A binder at this site has two kinds of chemistry to satisfy: the edge of a beta strand, whose backbone offers hydrogen bonds, and a neighboring loop with greasy side chains. The target is the lysozyme inhibitor of Pseudomonas chlororaphis.

Target sequence: MRKHSSVLLAGLALSLMASAASAEQYLPDVVSKAPYKTAYAQMLAFPSWVSKAEGTATPVEKVSAGGSHFTVGHMCKPHDCADNQLIVVFSADGKQSWGLLATRSADAKVFNKQILGNPDAVVAALLSKSFAEQNPEK

Starting 70-residue minibinder: MLTKIELKSAKGDSFTIKMNEDGELNIYWNLKVTEKQREKILKIQEKFGDFPKELVKAVELALKIIKVLN

Structure prediction before any mutation:
């Protein structure tokens, strides 16, 4: 019986956005400036809308995990946002970045993921948690 | 996890490609590249567009990138 796939709706993702942003900065603007620019470029992300930071973004957030502070940004492909999503985490000093690029075909339910920058367990968990918050399905 | 494929350069740079039971591909990039190597890899990116969603094609692209690192 495959009836209740719809229980996992996006409602949970909306409740957290207003409190975390201390200033309105967006991922494309953040990566235009040192040191974030160099860190972001070193991830070598595909496709070009990612490497050029030409996506639709929400405000970045400051978060703490594992005794450290990070900045988390989200960006998605214009006109194809649900199926092409990027999460980026920066170290507190902005000199390191890590990423999760999630893509799927329009008919697919499963995302393929590129894990960028060789994150450690703390950053990997933060990336996974952020992705799950954006995609509360399944 | 059904499949794990790790591609390494002599210097220890790597791609790890994992496919889980529901068909999800996770590609882990562990690369440390010079500026010249980055430029070559970005040219490969322009030719491919999106990273491939199928395992065989993903391995083929990873091999092209690893070749740049040699």
């Amino acid at each position: 019986m495959r009836k209740h796939s719809s229980v996992l709706l996006a409602g949970l993702a909306l409740s957290l956005m207003a409190s975390a942003a201390s200033a309105e900065q967006y991922l494309p603007d953040v990566v235009s400036k040192a040191p974030y620019k160099t860190a972001y470029a070193q991830m070598l992300a595909f496709p070009s809308w990612v490497s050029k930071a030409e996506g639709t973004a929400t405000p970045v957030e400051k978060v703490s995990a594992g005794g450290s502070h990070f900045t988390v940004g989200h960006m998605c492909k214009p006109h194809d946002c649900a199926d092409n999503q990027l999460i980026v985490v920066f170290s507190a000093d902005g000199k390191q970045s890590w990423g999760l690029l999630a893509t799927r075909s329009a008919d697919a339910k499963v995302f393929n993921k590129q894990i960028l920058g060789n994150p450690d367990a703390v950053v990997a968990a933060l990336l996974s948690k952020s992705f799950a918050e954006q995609n509360p399905e399944k | 996890m059904l499949t794990k494929i790790e591609l390494k350069s002599a210097k220890g740079d790597s791609f790890t490609i994992k496919m889980n039971e529901d068909g999800e591909l996770n590609i882990y990039w562990n690369l440390k590249v010079t500026e010249k190597q980055r430029e070559k890899i970005l040219k490969i990116q322009e030719k491919f567009g999106d990273f491939p969603k199928e395992l065989v094609k993903a391995v083929e692209l990873a091999l092209k990138i690893i070749k740049v690192l040699n």

Every structure and binding outcome here comes from prediction, and none from measurement.

At the start, the binder's third strand pairs with the target's backbone at Lys113 and Ile115, while the binder's helices meet the target loop bearing Leu44, Phe46 and Pro47. Every edit is to the binder, and each mutant is made from, and compared with, the best design so far.

## Position 27

Good or bad for binding: isoleucine 27 to threonine?

Very bad, by prediction. Ile27, in the third strand, forms backbone hydrogen bonds with target Lys113 and Ile115 and rests against Gln114. With the smaller, more polar threonine, the binder cannot be placed reliably, so there are no new contacts to compare.

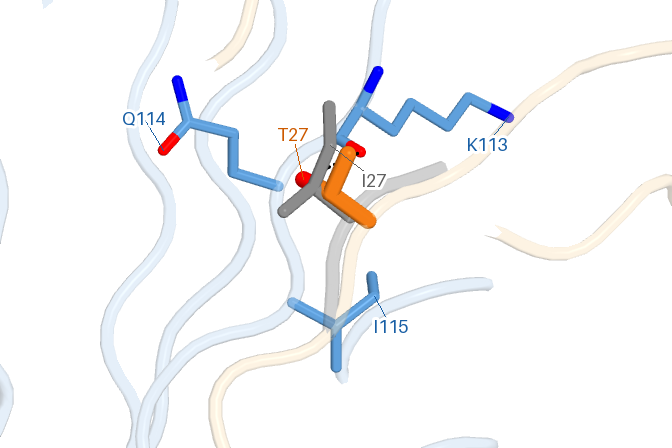
Isoleucine 27 to threonine, with the old side chain gray, the new one orange, and target Lys113, Gln114 and Ile115 blue. Dashes in these pictures mark polar contacts in a single prediction; a bond that most other predictions lack is treated as absent in the text.

## Position 29

What is the expected affinity change for tryptophan 29 to leucine?

A large decrease. Trp29 reaches from the third strand to target Leu44, Phe46, Gln114 and Leu116, and hydrogen-bonds to Gln114. The mutant finds no convincing binding position, plausibly because leucine lacks the broad ring and its hydrogen-bond donor.

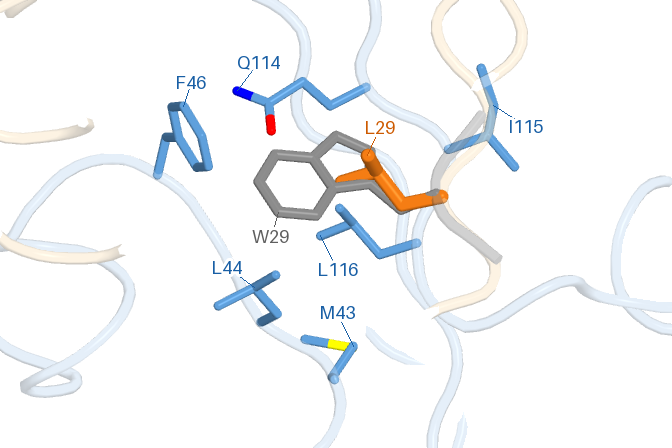
Tryptophan 29 to leucine, near target Leu44, Phe46, Gln114 and Leu116.

## Positions 26 and 50

Would asparagine 26 to aspartate, with aspartate 50 to asparagine, make binding tighter or looser?

Much looser in the prediction, with no dependable arrangement of the complex. Beforehand, strand residue Asn26 grazes target Lys113 and Ile115, and loop residue Asp50 lies against target Pro47. The edits relocate a negative charge, and neither can be blamed alone.

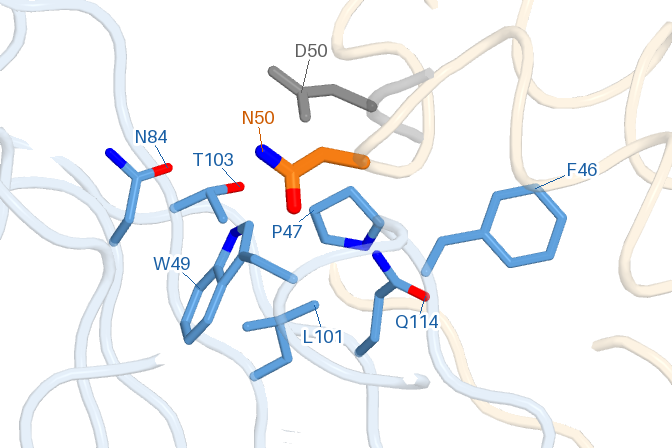
Aspartate 50 to asparagine, overlaid on the earlier design's pose, near target Phe46 and Pro47.

## Position 45

Does glutamine 45 to methionine reduce affinity?

Yes, predicted affinity decreases. Gln45, in the first helix, touches target Phe46 and Pro47 and hydrogen-bonds to Ser51. Methionine lacks the polar amide and keeps only Phe46. The binder also loses Trp29's hydrogen bond to target Gln114 and Ile41's contact with target Leu44, which may add to the cost.

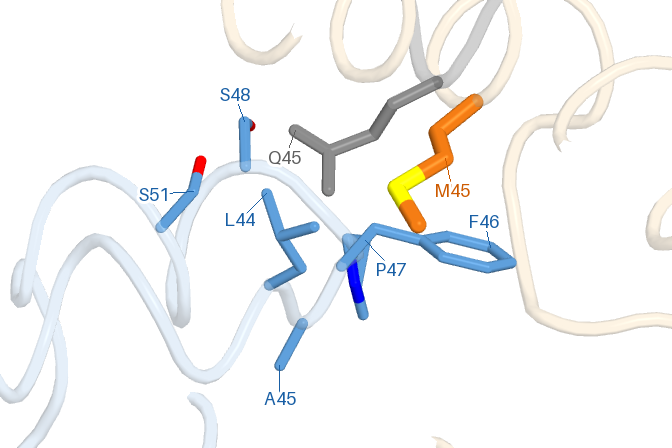
Glutamine 45 to methionine, near target Phe46, Pro47 and Ser51.

## Positions 25 and 27

In what direction, if any, would leucine 25 to aspartate and isoleucine 27 to methionine move binding?

Sharply downward, as computed. Both original residues pair with the target's strand, leaning on its Asn112 and Gln114 respectively. The mutant's placement is uncertain. Aspartate generally suits strands poorly, but its effect cannot be separated from methionine's.

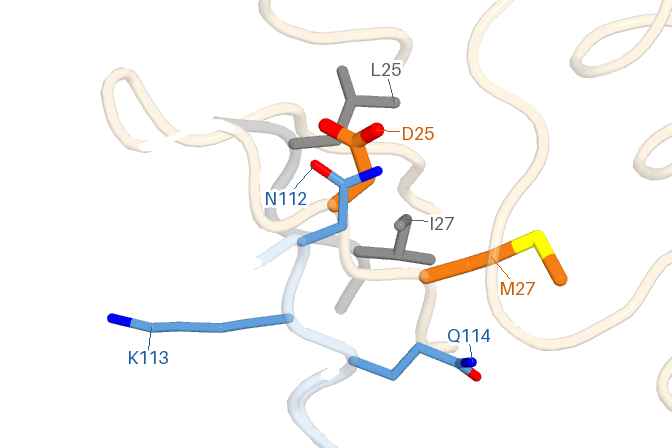
Leucine 25 to aspartate and isoleucine 27 to methionine, overlaid on the earlier design's pose, beside target Asn112, Lys113 and Gln114.

## Position 24

Glutamate 24 to aspartate: good idea or bad idea?

Bad idea; predicted binding drops steeply. Glu24, in the third strand, touches target Val110 and forms a salt bridge with Lys113. Aspartate keeps the charge on a shorter side chain, yet no trustworthy complex emerges, leaving the cause unclear.

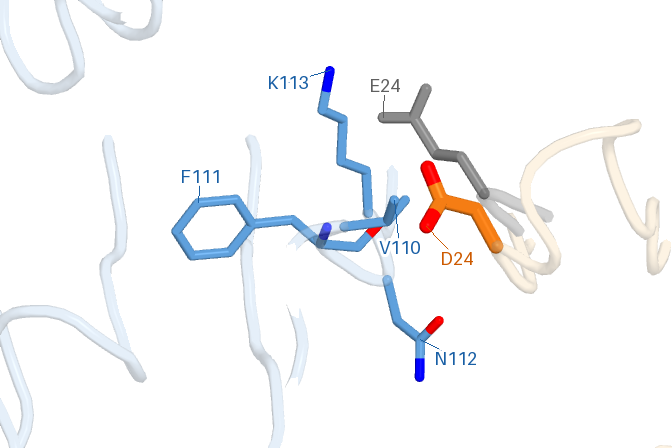
Glutamate 24 to aspartate, near target Val110 and Lys113.

## Positions 26 and 45

Good or bad for binding: asparagine 26 to isoleucine, with glutamine 45 to methionine?

Very good, by prediction, and both edits are carried forward. Ile26 settles against target Lys113 and Ile115, which asparagine only grazes. Met45 again keeps just target Phe46, and binder Phe51 gains target Leu101.

Since Met45 alone does worse, Ile26 appears responsible for the gain, at least alongside methionine. Its branched, nonpolar side chain probably suits both the strand and the hydrocarbon parts of its target neighbors.

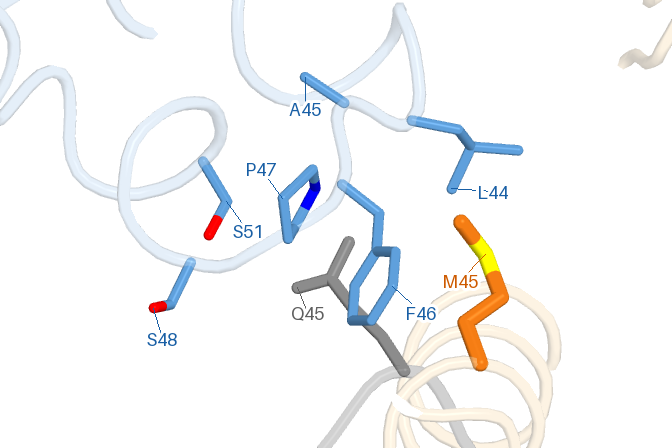
Glutamine 45 to methionine, beside target Phe46, Pro47 and Ser51.

## Position 29

What affinity change is expected from tryptophan 29 to leucine in this new background?

A large decrease. Leucine retains the backbone bond to target Ile115 and the contact with Leu116, but loses the hydrogen bond to Gln114. Binder Ile26 also slips off target Ile115. Backbone pairing apparently cannot replace what the ring supplies.

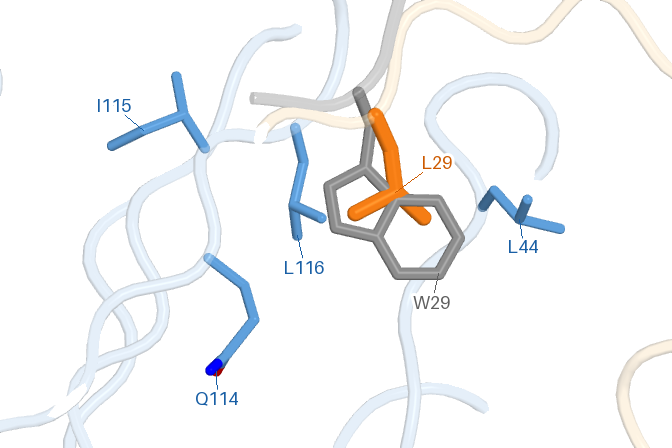
Tryptophan 29 to leucine, near target Gln114, Ile115 and Leu116.

## Positions 22 and 25

Would aspartate 22 to glutamate, with leucine 25 to phenylalanine, make binding tighter or looser than in the best design so far?

Looser, the prediction says. Loop residue 22 only brushes target Val110 either way, and Phe25 preserves leucine's contacts with target Asn112 and Lys113. Binder Trp29 gains packing against target Gln114, while binder Lys53 leaves target Ser105. These shifts do not clearly explain the decline.

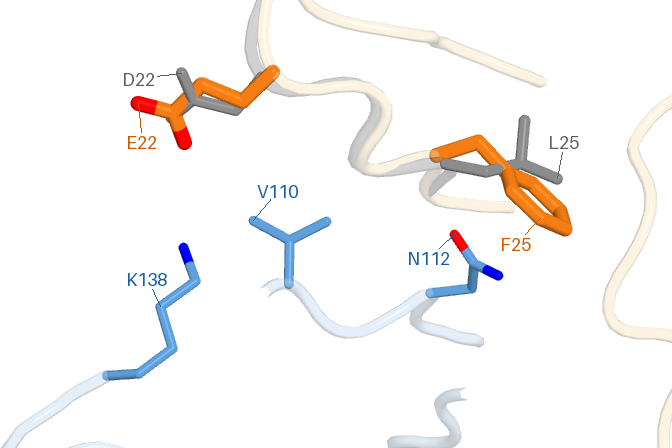
Aspartate 22 to glutamate and leucine 25 to phenylalanine, near target Val110 and Asn112.

## Positions 26 and 30

Do isoleucine 26 to tryptophan and asparagine 30 to tyrosine reduce affinity?

Yes, modelled affinity falls greatly. Trp26 still meets target Lys113 and Ile115. Further along the strand, Tyr30 touches target Asn118 but loses asparagine's hydrogen bond to it, and binder Phe51 loses target Leu101. The added bulk or the missing bond could be responsible.

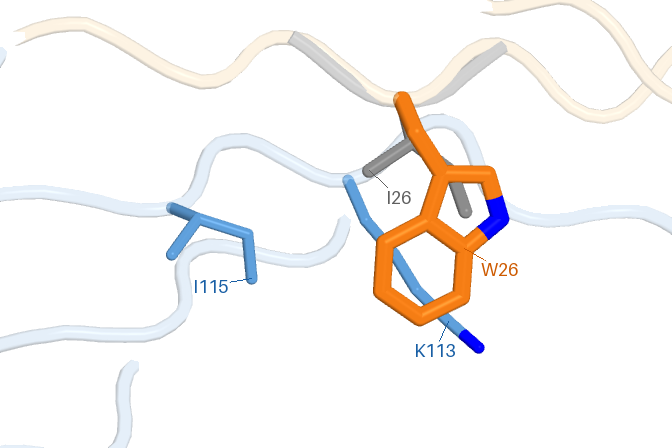
Isoleucine 26 to tryptophan, beside target Lys113 and Ile115.

## Positions 24 and 25

Which way, if any, would glutamate 24 to arginine and leucine 25 to isoleucine move binding?

Far downward in the prediction, with no reliable docking. Arginine puts a positive charge where glutamate pairs with target Lys113, and isoleucine moves a branch closer to the backbone beside target Asn112. Charge repulsion is plausible, though neither edit is tested alone.

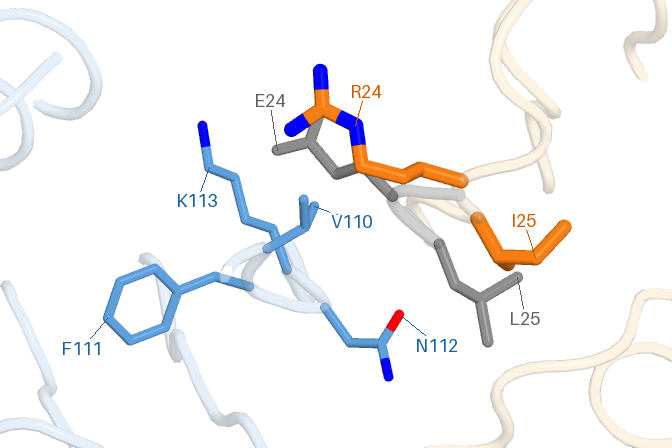
Glutamate 24 to arginine and leucine 25 to isoleucine, near target Val110, Asn112 and Lys113.

## Position 27

Isoleucine 27 to threonine, now with Ile26 and Met45 present: good idea or bad idea?

Good idea; predicted affinity rises, and the edit is carried forward. Thr27 keeps the backbone bonds to target Lys113 and Ile115 but stops touching Gln114. Binder Trp29 gains a backbone bond to target Asn118, and binder Pro52 replaces Leu25 in bonding to target Asn112.

The strand pairing seems to extend. The same edit fares very badly in the starting design, so its benefit probably depends on support from the earlier edits.

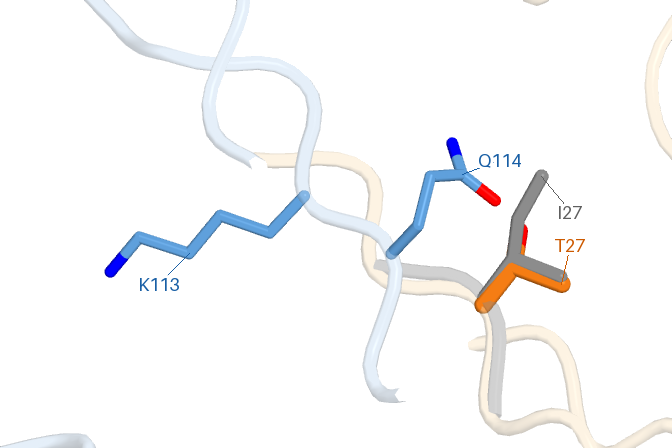
Isoleucine 27 to threonine, beside target Lys113 and Gln114.

## Position 22

Good or bad for binding: aspartate 22 to asparagine?

Neither, by prediction, so Asp22 stays. Both residues merely skim target Val110, suggesting that charge matters little at this loop position.

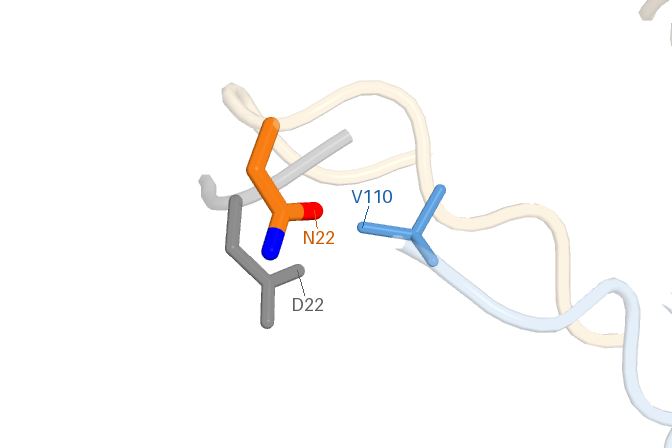
Aspartate 22 to asparagine, near target Val110.

## Position 38

What is the expected affinity change for arginine 38 to lysine?

None to speak of, and Arg38 stays. From the first helix, both residues hydrogen-bond to the backbone of target Ala41 and lie against Leu44, although lysine loses the packing against Ala41. Either long, positive side chain seems adequate.

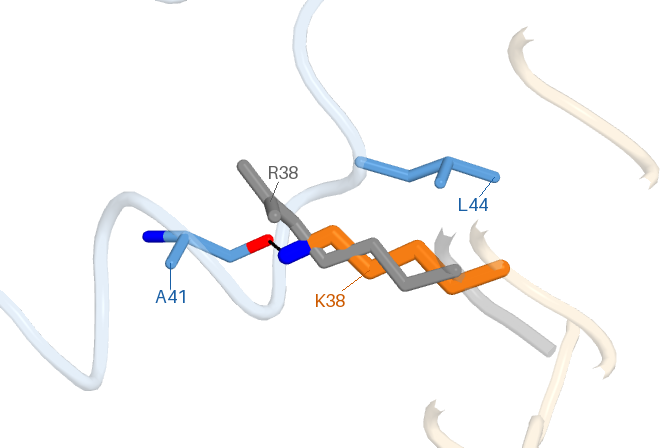
Arginine 38 to lysine, near target Ala41 and Leu44.

## Positions 6 and 33

Would glutamate 6 to threonine, with valine 33 to proline, tighten or loosen binding?

Neither; the mutant is predicted to bind about as well and is not kept. Position 6, in the first strand, has no lasting target contact either way. In the loop, proline only brushes target Leu44 where valine rests against it, apparently at little cost.

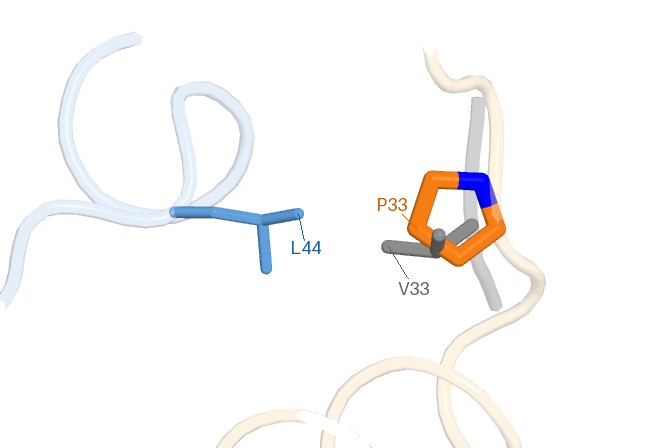
Valine 33 to proline, near target Leu44.

## Positions 29 and 38

Do tryptophan 29 to leucine and arginine 38 to lysine reduce affinity?

Yes, computed affinity decreases sharply. Position 29 loses its contact with target Phe46 and its bonds to Gln114 and Asn118, while Lys38 still bonds to target Ala41. Contacts regained along the binder's strand do not appear to compensate. Because the lysine edit alone is neutral, leucine is the likely cause.

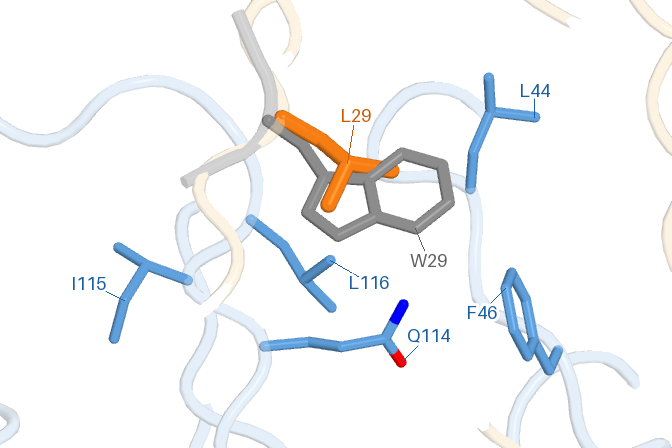
Tryptophan 29 to leucine, near target Phe46, Gln114 and Leu116.

## Positions 29 and 39

In what direction, if any, would tryptophan 29 to leucine and glutamate 39 to aspartate move binding?

Steeply downward, as modelled. Leu29 again lacks tryptophan's links to target Phe46, Gln114 and Asn118, and binder Ile26 loses target Lys113 and Ile115. Helix position 39 makes no persistent target contact with either residue, so the evidence again points toward leucine.

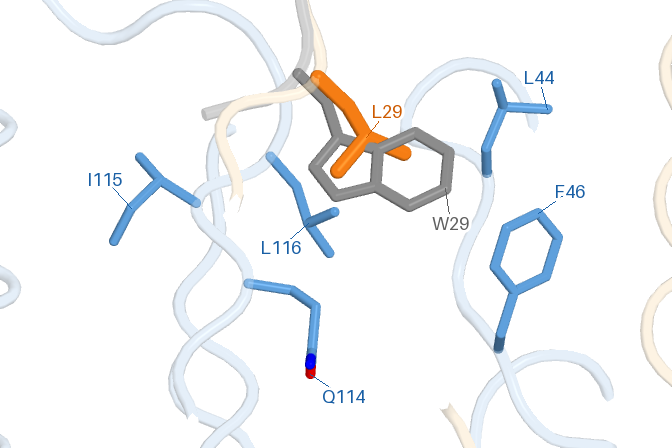
Tryptophan 29 to leucine, beside target Phe46, Gln114 and Ile115.

## Position 24

Glutamate 24 to serine: good idea or bad idea?

Neither, really. Predicted binding holds steady, and Glu24 stays. Serine gives up the salt bridge to target Lys113 and touches Val110 instead, as binder Asp22 now does too. The bond to target Asn112 returns from binder Pro52 to Leu25. The salt bridge thus looks dispensable in this background.

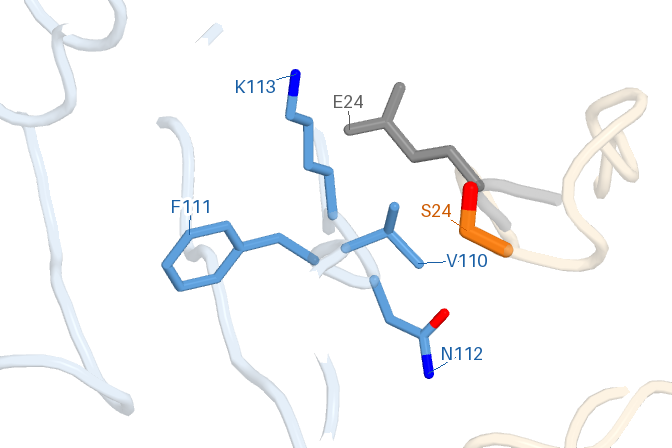
Glutamate 24 to serine, near target Val110 and Lys113.

## Position 42

Good or bad for binding: leucine 42 to tyrosine?

Neither, according to the prediction, so Leu42 stays. In the first helix, tyrosine keeps the contact with target Phe46, adds Leu44 and hydrogen-bonds to the backbone of Ala45. Binder Trp29 also gains target Leu44, but binder Arg38 loses its bond to target Ala41, perhaps offsetting the gains.

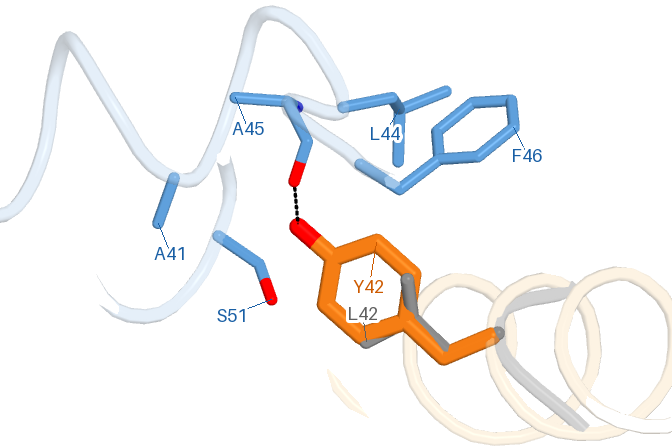
Leucine 42 to tyrosine, near target Ala41, Leu44, Ala45 and Phe46.

## The overall best design

Which design comes out ahead?

The one combining asparagine 26 to isoleucine, isoleucine 27 to threonine and glutamine 45 to methionine. It is predicted to bind far better than the start, with a confidently modelled interface.

Final sequence: MLTKIELKSAKGDSFTIKMNEDGELITYWNLKVTEKQREKILKIMEKFGDFPKELVKAVELALKIIKVLN

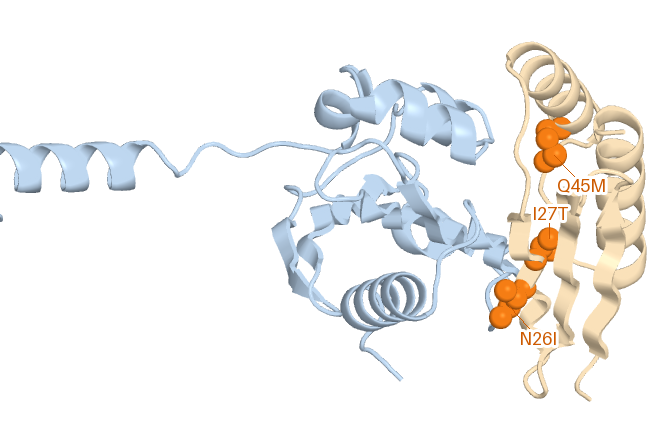
The whole final complex, with the target pale blue, the binder pale orange and the side chains that differ from the start as orange spheres.

What does this target want from a binder?

The predictions favor a strand that pairs with the target's Lys113, Ile115 and Asn118 through the backbone of binder positions 25, 27 and 29. Position 29 favors tryptophan, whose ring supplies both packing and a hydrogen bond to target Gln114. Position 26 favors nonpolar isoleucine over target Lys113 and Ile115. Threonine at 27 helps with Ile26 and Met45 present, and hurts without them.

Around that strand, the binder's greasy Leu42, Met45 and Phe51 cover target Phe46, binder Asn30 hydrogen-bonds to target Asn118, and a long, positive side chain at 38 reaches target Ala41. The predictions tolerate asparagine at 22, serine at 24 and tyrosine at 42, but extra contacts alone do not ensure a gain.

They most consistently disfavor leucine at 29. Aspartate at 24 and methionine alone at 45 also do poorly in the starting design. Arginine at 24, replacements for Leu25, and aromatic residues at 26 and 30 deserve caution, though each is tested only alongside another edit.